User: The target is a four helix bundle protein from Crocinitomicaceae.

Target sequence: MKPNKEILQAKIDARHYSRELIRDVFQATEHFPKNDPERIASQLRKKVLSASSFLAHGTVKHDVDEQKQDLLIVMGELREVLKFITIAHHLRYATDLEKSKVRNSISNVINALDKLVISLGGFE

Starting nanobody: QVQLVESGGGLVQVGGSLRLSCVVSGSISSNYPIGWYRQAPGKRREMVADINWLDDLRYAGSVKGRFTISRDNAKKTSYLQMNNVKPEDTGVYYCRLIYLRLYWGQGTQVTVSS

The predicted pose of the binder on its target:
């Protein structure tokens, strides 16, 4: 695959898996208790939407350094999503399956972003 | 500041085995994401195997079933176990941290001979 096609495919994959992650988070949080004093559902939704927003902005920029900066922010937000779904699972708000789906979707996004960062000249 | 040092490269016969090591020095969190890449003469550097920060593993299709990546967090060391090596595995092998700054090791040469 030529380098420009690899970059484009990585962006397509990242956006696809980001949409899957959003779906998994919203489906899981739909069943969380309404009286959630730690606001875990809203934190999960906020973080996954923030990750999606930075991903969308980072993948349309022309400046490679700005793209990489936005993608690093996405990685940080994904760590927050993992933190909150893990807390939700510990509190028994999220089932084993719901945590697993969110975790696997995070992994797919991460793998696409790693490929993108490397393709953007992450070798130097 | 972080440094990566590869070792374990050298000459290996076709069908043989070799284990590469990458020691990470400096301040780094546990579960650091790390990858192995290789570059043959006249070719682009390509991914061989990596471990993301969720500890999920990926392998290039050309090495799947023959190579195994692992990480020892206590020793801050990543390993690439190369089994049943082929002539096309010849190249310079690099390790890399994926998320922070763009950190590469110096590379270690692997040469597969008949």

Model: All structures and binding effects here are computed predictions that only experiments could confirm.

User: Does making L54I and Y99F in the nanobody help or hurt?

Model: It is predicted to hurt. In CDR2, L54 lies against target I106, S107 and I110 and makes a backbone hydrogen bond to R103, while Y99 in CDR3 has no stable contact. The variant cannot be placed reliably on the target, so contacts don't explain the loss. The starting design remains the current lead.

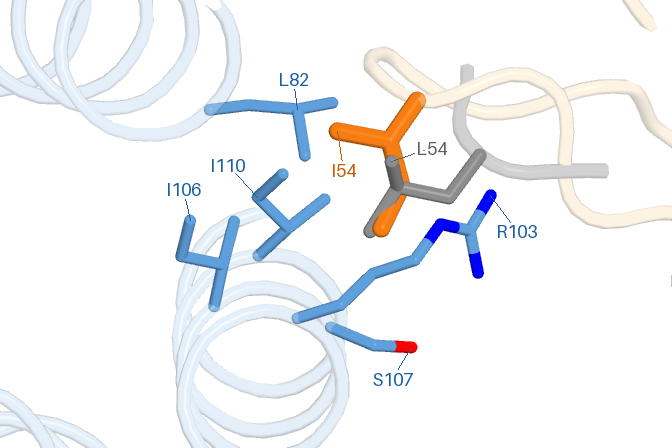
L54I is shown with the old side chain in gray, the new one in orange, and target R103, I106, S107 and I110 in blue. In every panel, a dashed line is a polar contact in that particular model; the description keeps to bonds found in a majority of the models.

User: Rate W53F with R58M as positive, negative, or null for affinity.

Model: Strongly negative, by prediction. In CDR2, W53 rests on target L78, R79, I106 and I110, and R58 touches target N111. No dependable pose emerges afterward. A smaller ring may cover that largely hydrophobic patch less well, though either substitution could be responsible.

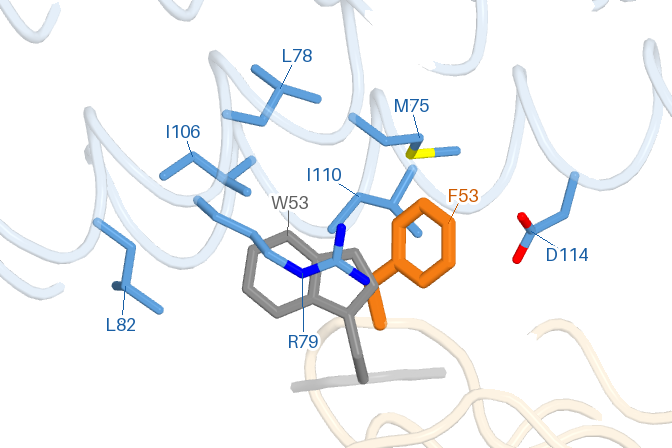
W53F is laid onto the earlier pose beside target L78, R79, I106 and I110.

User: Is the L54I, D56E, L57I variant an improvement over the current lead?

Model: No, it's a predicted step backward. Binder D56 forms a salt bridge with target R103 and a hydrogen bond to S107, both also partners of binder L54; neighboring L57 has no regular partner. Glutamate's extra carbon may misplace the charge, but the new arrangement is uncertain.

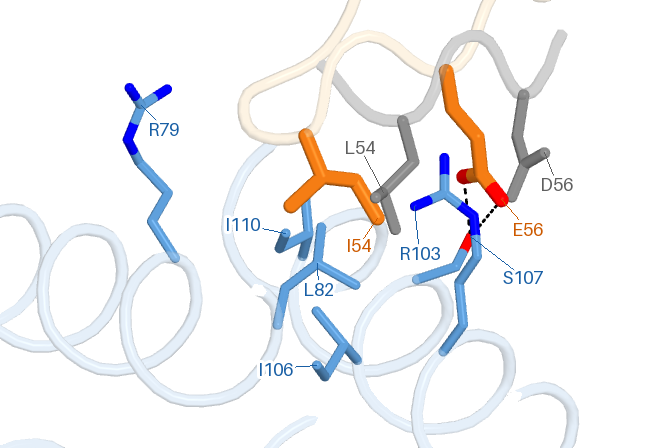
L54I and D56E appear with target R103, I106, S107 and I110.

User: Does L54Y with Y99H help or hurt?

Model: It hurts badly in the model, leaving no clear binding mode. Binder Y99 has no steady contact to lose, so suspicion falls on position 54, where a bulky ring may fit poorly against target I106, S107 and I110.

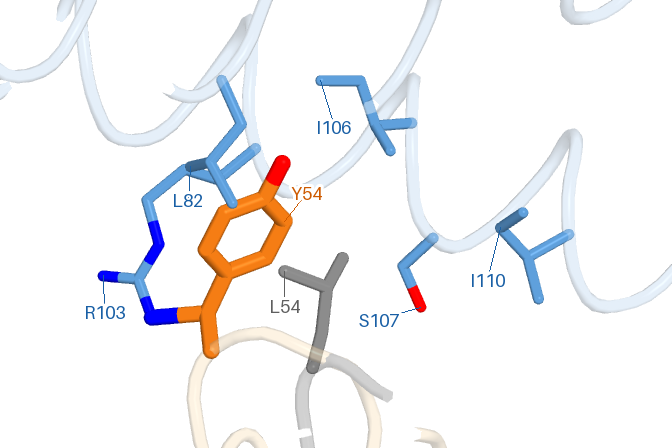
L54Y appears with target I106, S107 and I110.

User: How does R96Q rate for affinity?

Model: Strongly negative, the prediction says. R96 in CDR3 leans on target I118, and with glutamine the nanobody finds no convincing position. As this is the only substitution, arginine's reach or charge probably matters here.

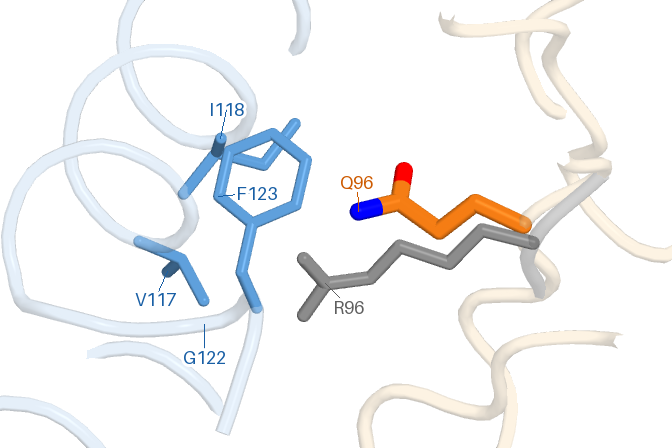
R96Q is overlaid on the earlier pose near target V117, I118 and F123.

User: Is L54V with D56Q and R58Y an improvement?

Model: No, it's modelled as a large step backward, with no trustworthy pose. Valine shortens the side chain facing target I106 and I110, glutamine removes the charge paired with target R103, and tyrosine replaces the arginine beside target N111. Any of these could contribute.

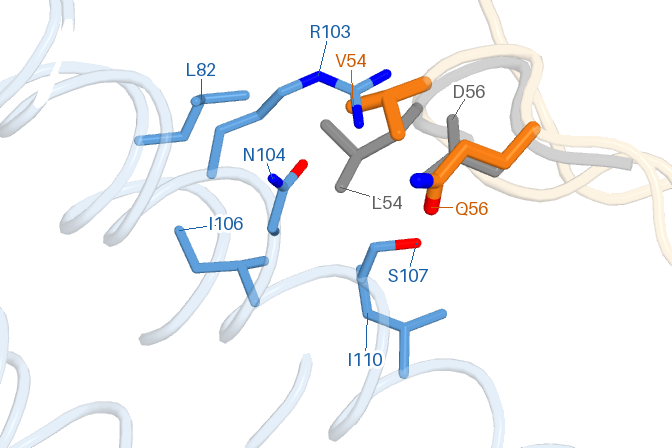
L54V and D56Q are laid onto the earlier pose by target R103, S107 and I110.

User: Do N52I, L54W and Y99Q help or hurt?

Model: They are expected to hurt greatly. N52 in CDR2 hydrogen bonds to target S107 and N111, which an isoleucine side chain cannot do. Tryptophan at binder position 54 may also crowd the same helix, although the variant's placement is unresolved.

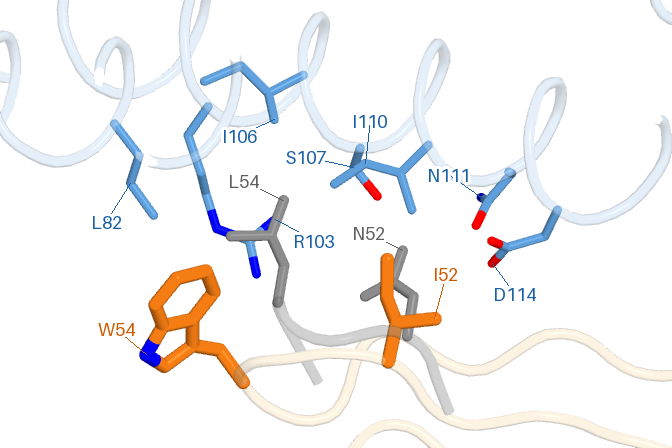
L54W and N52I are overlaid on the earlier pose with target S107, I110 and N111.

User: Rate L54F, R58H and L102F together.

Model: Very negative, by prediction. Rings replace binder L54 beside target I106, binder R58 beside target N111, and CDR3's L102, which only grazes target K68, G121 and E124. No reliable complex results. This fits a dislike of aromatics at position 54 without isolating it.

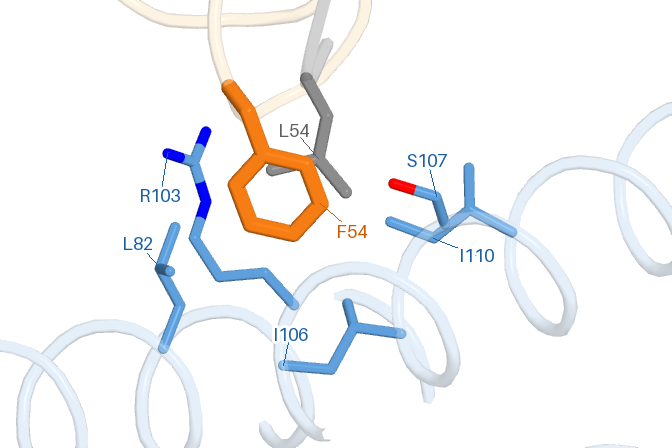
L54F appears with target L82, I106 and I110.

User: Does the R58N, Y99L, L102V variant improve on the current lead?

Model: No, it's a computed step backward. Binder R58 meets target N111, but binder Y99 and L102 contribute little direct contact. With no settled pose for the smaller replacements, the cause is unclear.

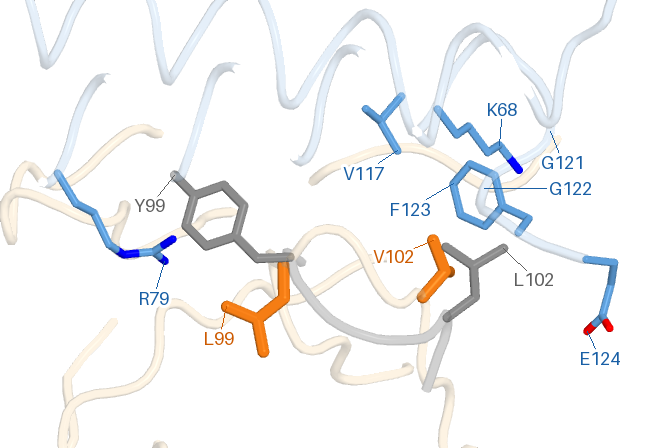
L102V and Y99L are laid onto the earlier pose near target K68, F123 and E124.

User: Do L54F, D56E and R96K help or hurt?

Model: They hurt severely in the prediction, and the docking is uncertain. The charges are preserved, but the side chains facing target I110, R103 and I118 all change shape, suggesting that geometry matters in at least one of these places.

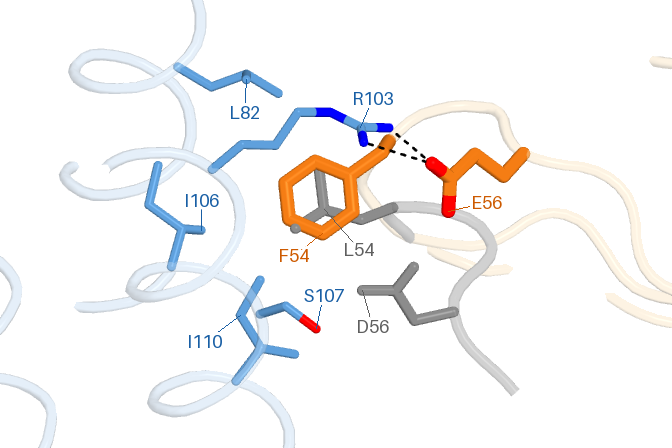
L54F and D56E appear with target R103, S107 and I110.

User: Are N52I, R58S and L102Y positive, negative, or null?

Model: Strongly negative, as modelled. Binder N52 and R58 both meet target N111, while L102 is peripheral. Losing asparagine's hydrogen bonds is a plausible cause, but there is no credible pose to check. The starting design is still the current lead.

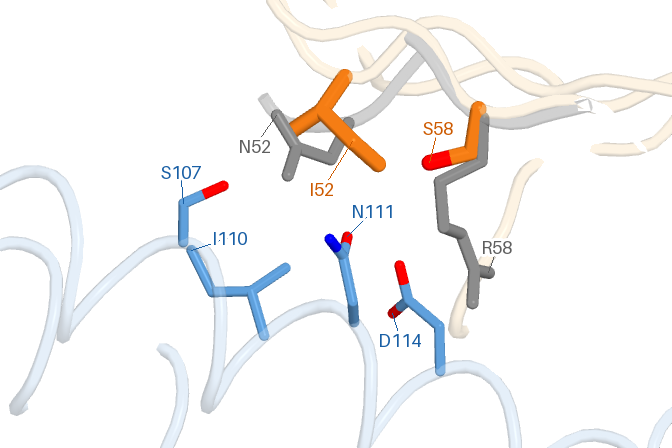
N52I and R58S are overlaid on the earlier pose beside target S107, I110 and N111.

User: Is the I98L variant an improvement?

Model: Yes, a predicted improvement, and it becomes the current lead. This CDR3 residue sits against target D114 both before and after. The gains are nearby: binder R96 now forms a salt bridge with D114, and binder Y99 makes a backbone hydrogen bond to it. Moving the side chain's branch point outward may let the loop settle around that aspartate.

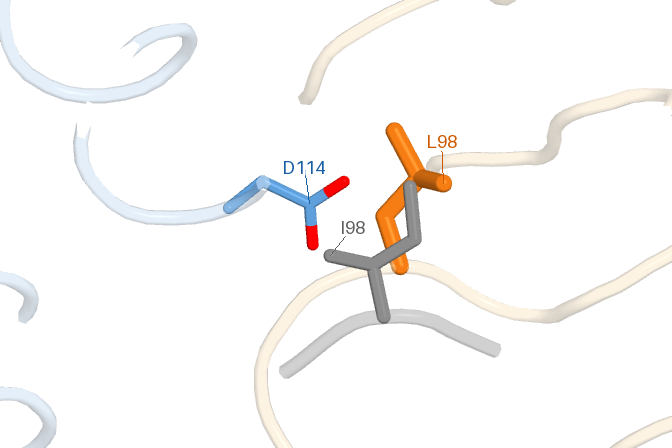
I98L appears beside target D114.

User: Do D56Y, L98M and L100I help or hurt?

Model: They are predicted to hurt, so the I98L design stays. Binder Y56 trades aspartate's salt bridge to target R103 and hydrogen bond to S107 for a bond to the N104 backbone and contact with N104 and S107. Binder M98 only brushes target D114, while I100 keeps leucine's contact with target L72. The changes at 56 and 98 seem the likelier costs.

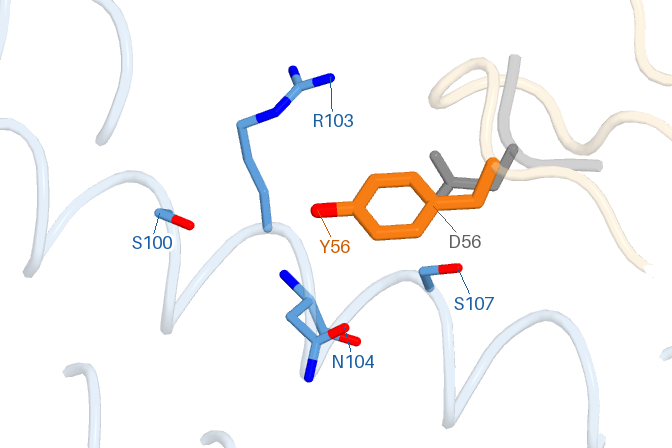
D56Y appears with target R103, N104 and S107.

User: Rate D56E alone.

Model: Strongly negative, according to the model. Aspartate engages target R103 and S107, whereas the glutamate variant has no well-defined placement. The charge is identical, so the longer side chain presumably puts it in an unsuitable spot.

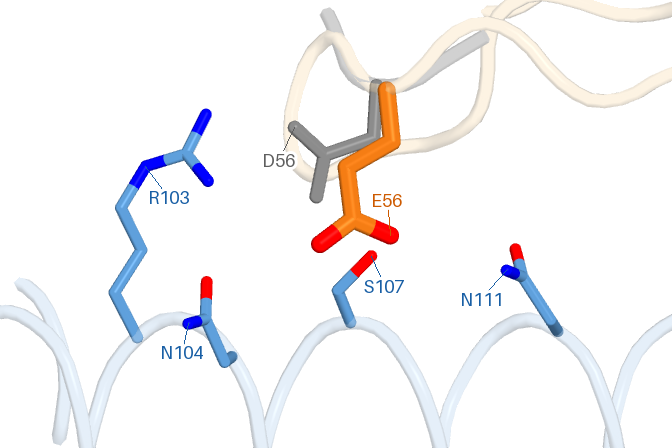
D56E is laid onto the earlier pose near target R103 and S107.

User: Is L57A with Y99F an improvement over the current lead?

Model: Yes, a computed improvement, and both carry forward. Binder position 57 has no lasting contact either way. In the I98L design, Y99 already touches target M75, I110 and D114. F99 keeps these and the backbone bond to D114, adds target L113, V117 and F123, and bonds backbone to backbone with F123. Dropping the hydroxyl plausibly suits these hydrophobic surroundings, though L57A may contribute.

Elsewhere, binder D56 settles against target S107, binder R58 bonds to the target N111 backbone, and binder L100 reaches target F123. Binder Y37 leaves target I118, and binder N52 and L54 leave target I110.

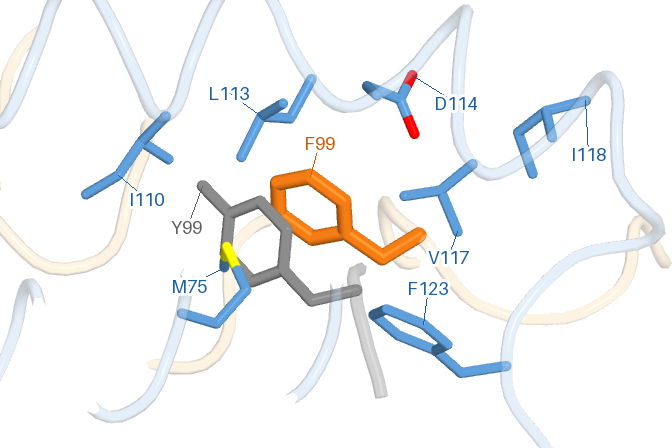
Y99F appears with target M75, L113, D114, V117 and F123.

User: Does L54E with R96F help or hurt?

Model: It is expected to hurt badly, and the current lead stands. L54E brings a charge to the spot beside hydrophobic target L82 and I106. R96F removes the arginine that pairs with target D114 and touches I118. Either could explain why no reliable pose remains.

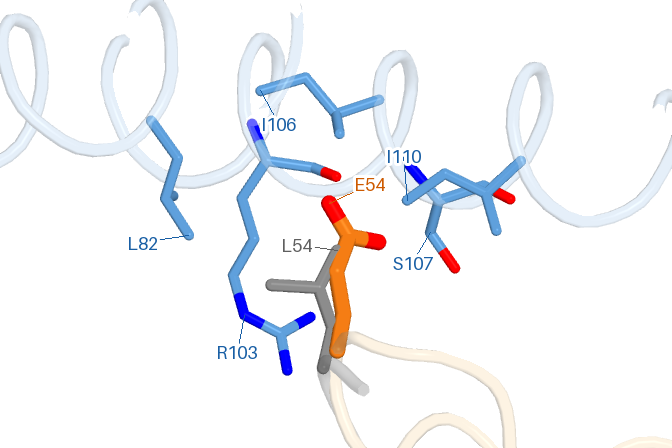
L54E is overlaid on the earlier pose with target L82, R103 and I106.

User: Rate N31F, P33L and L54I together.

Model: Positive, by prediction, making this the current lead. In CDR1, N31 and P33 have no stable contacts, but F31 lies against target M75, G76 and R79, and L33 meets target D114. Binder I54 keeps leucine's contacts and adds target I110.

The pose shifts: binder W53 exchanges target L82 and I106 for M75 and L78, binder N52 regains target I110, and binder D56 loses its salt bridge to target R103. The added CDR1 surface may drive the gain, since L54I also appears in losing variants, but no substitution is isolated.

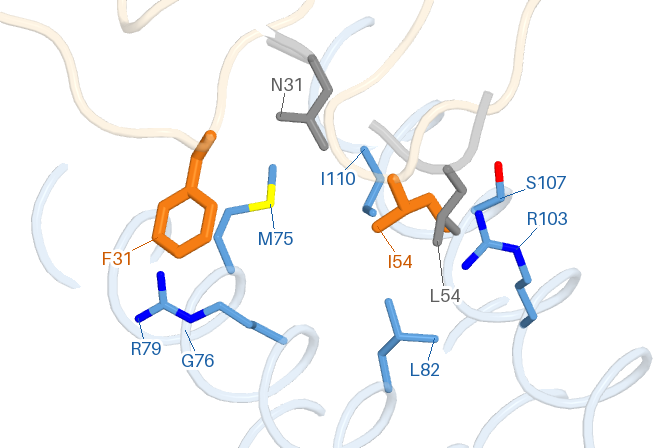
L54I and N31F appear with target M75, G76, R79, L82 and I110.

User: Which design is best overall?

Model: The one combining N31F, P33L, L54I, L57A, I98L and Y99F. It is predicted to bind far better than the start, with a confidently modelled interface.

Final sequence: QVQLVESGGGLVQVGGSLRLSCVVSGSISSFYLIGWYRQAPGKRREMVADINWIDDARYAGSVKGRFTISRDNAKKTSYLQMNNVKPEDTGVYYCRLLFLRLYWGQGTQVTVSS

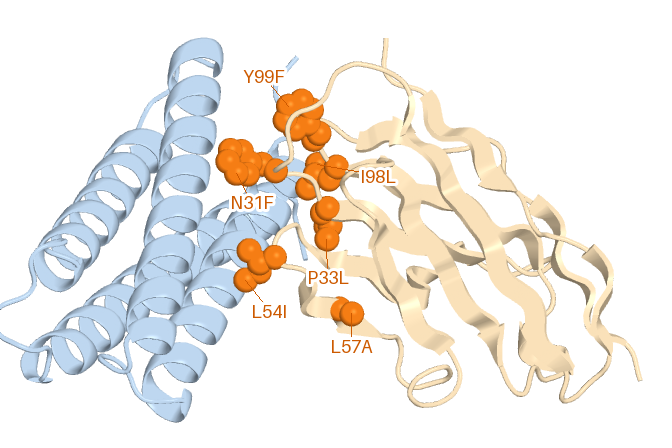
The final complex shows the target in pale blue, the binder in pale orange, and side chains that differ from the start as orange spheres.

User: What does this target want from a binder?

Model: The predictions favor hydrophobic coverage of its helices: aromatic F31 and W53 around target M75 and R79, and a medium aliphatic residue at 54 against target L82, I106 and I110. They also favor short polar side chains, with binder N52 bonding to target S107 and N111, and binder D56 to S107.

Farther along, leucines at binder 33 and 98 meet target D114, with I98L the only gain shown in isolation. In the final pose, binder F99 meets target L72, binder L100 meets target K68 and F123, and binder R101 meets target E124. Binder R96 seems worth keeping, although it is not among the final contacts.

The clearest substitutions to avoid are D56E and R96Q. With less certainty, because they come in combinations, the predictions also disfavor aromatics or glutamate at 54, isoleucine at 52 and a smaller ring at 53.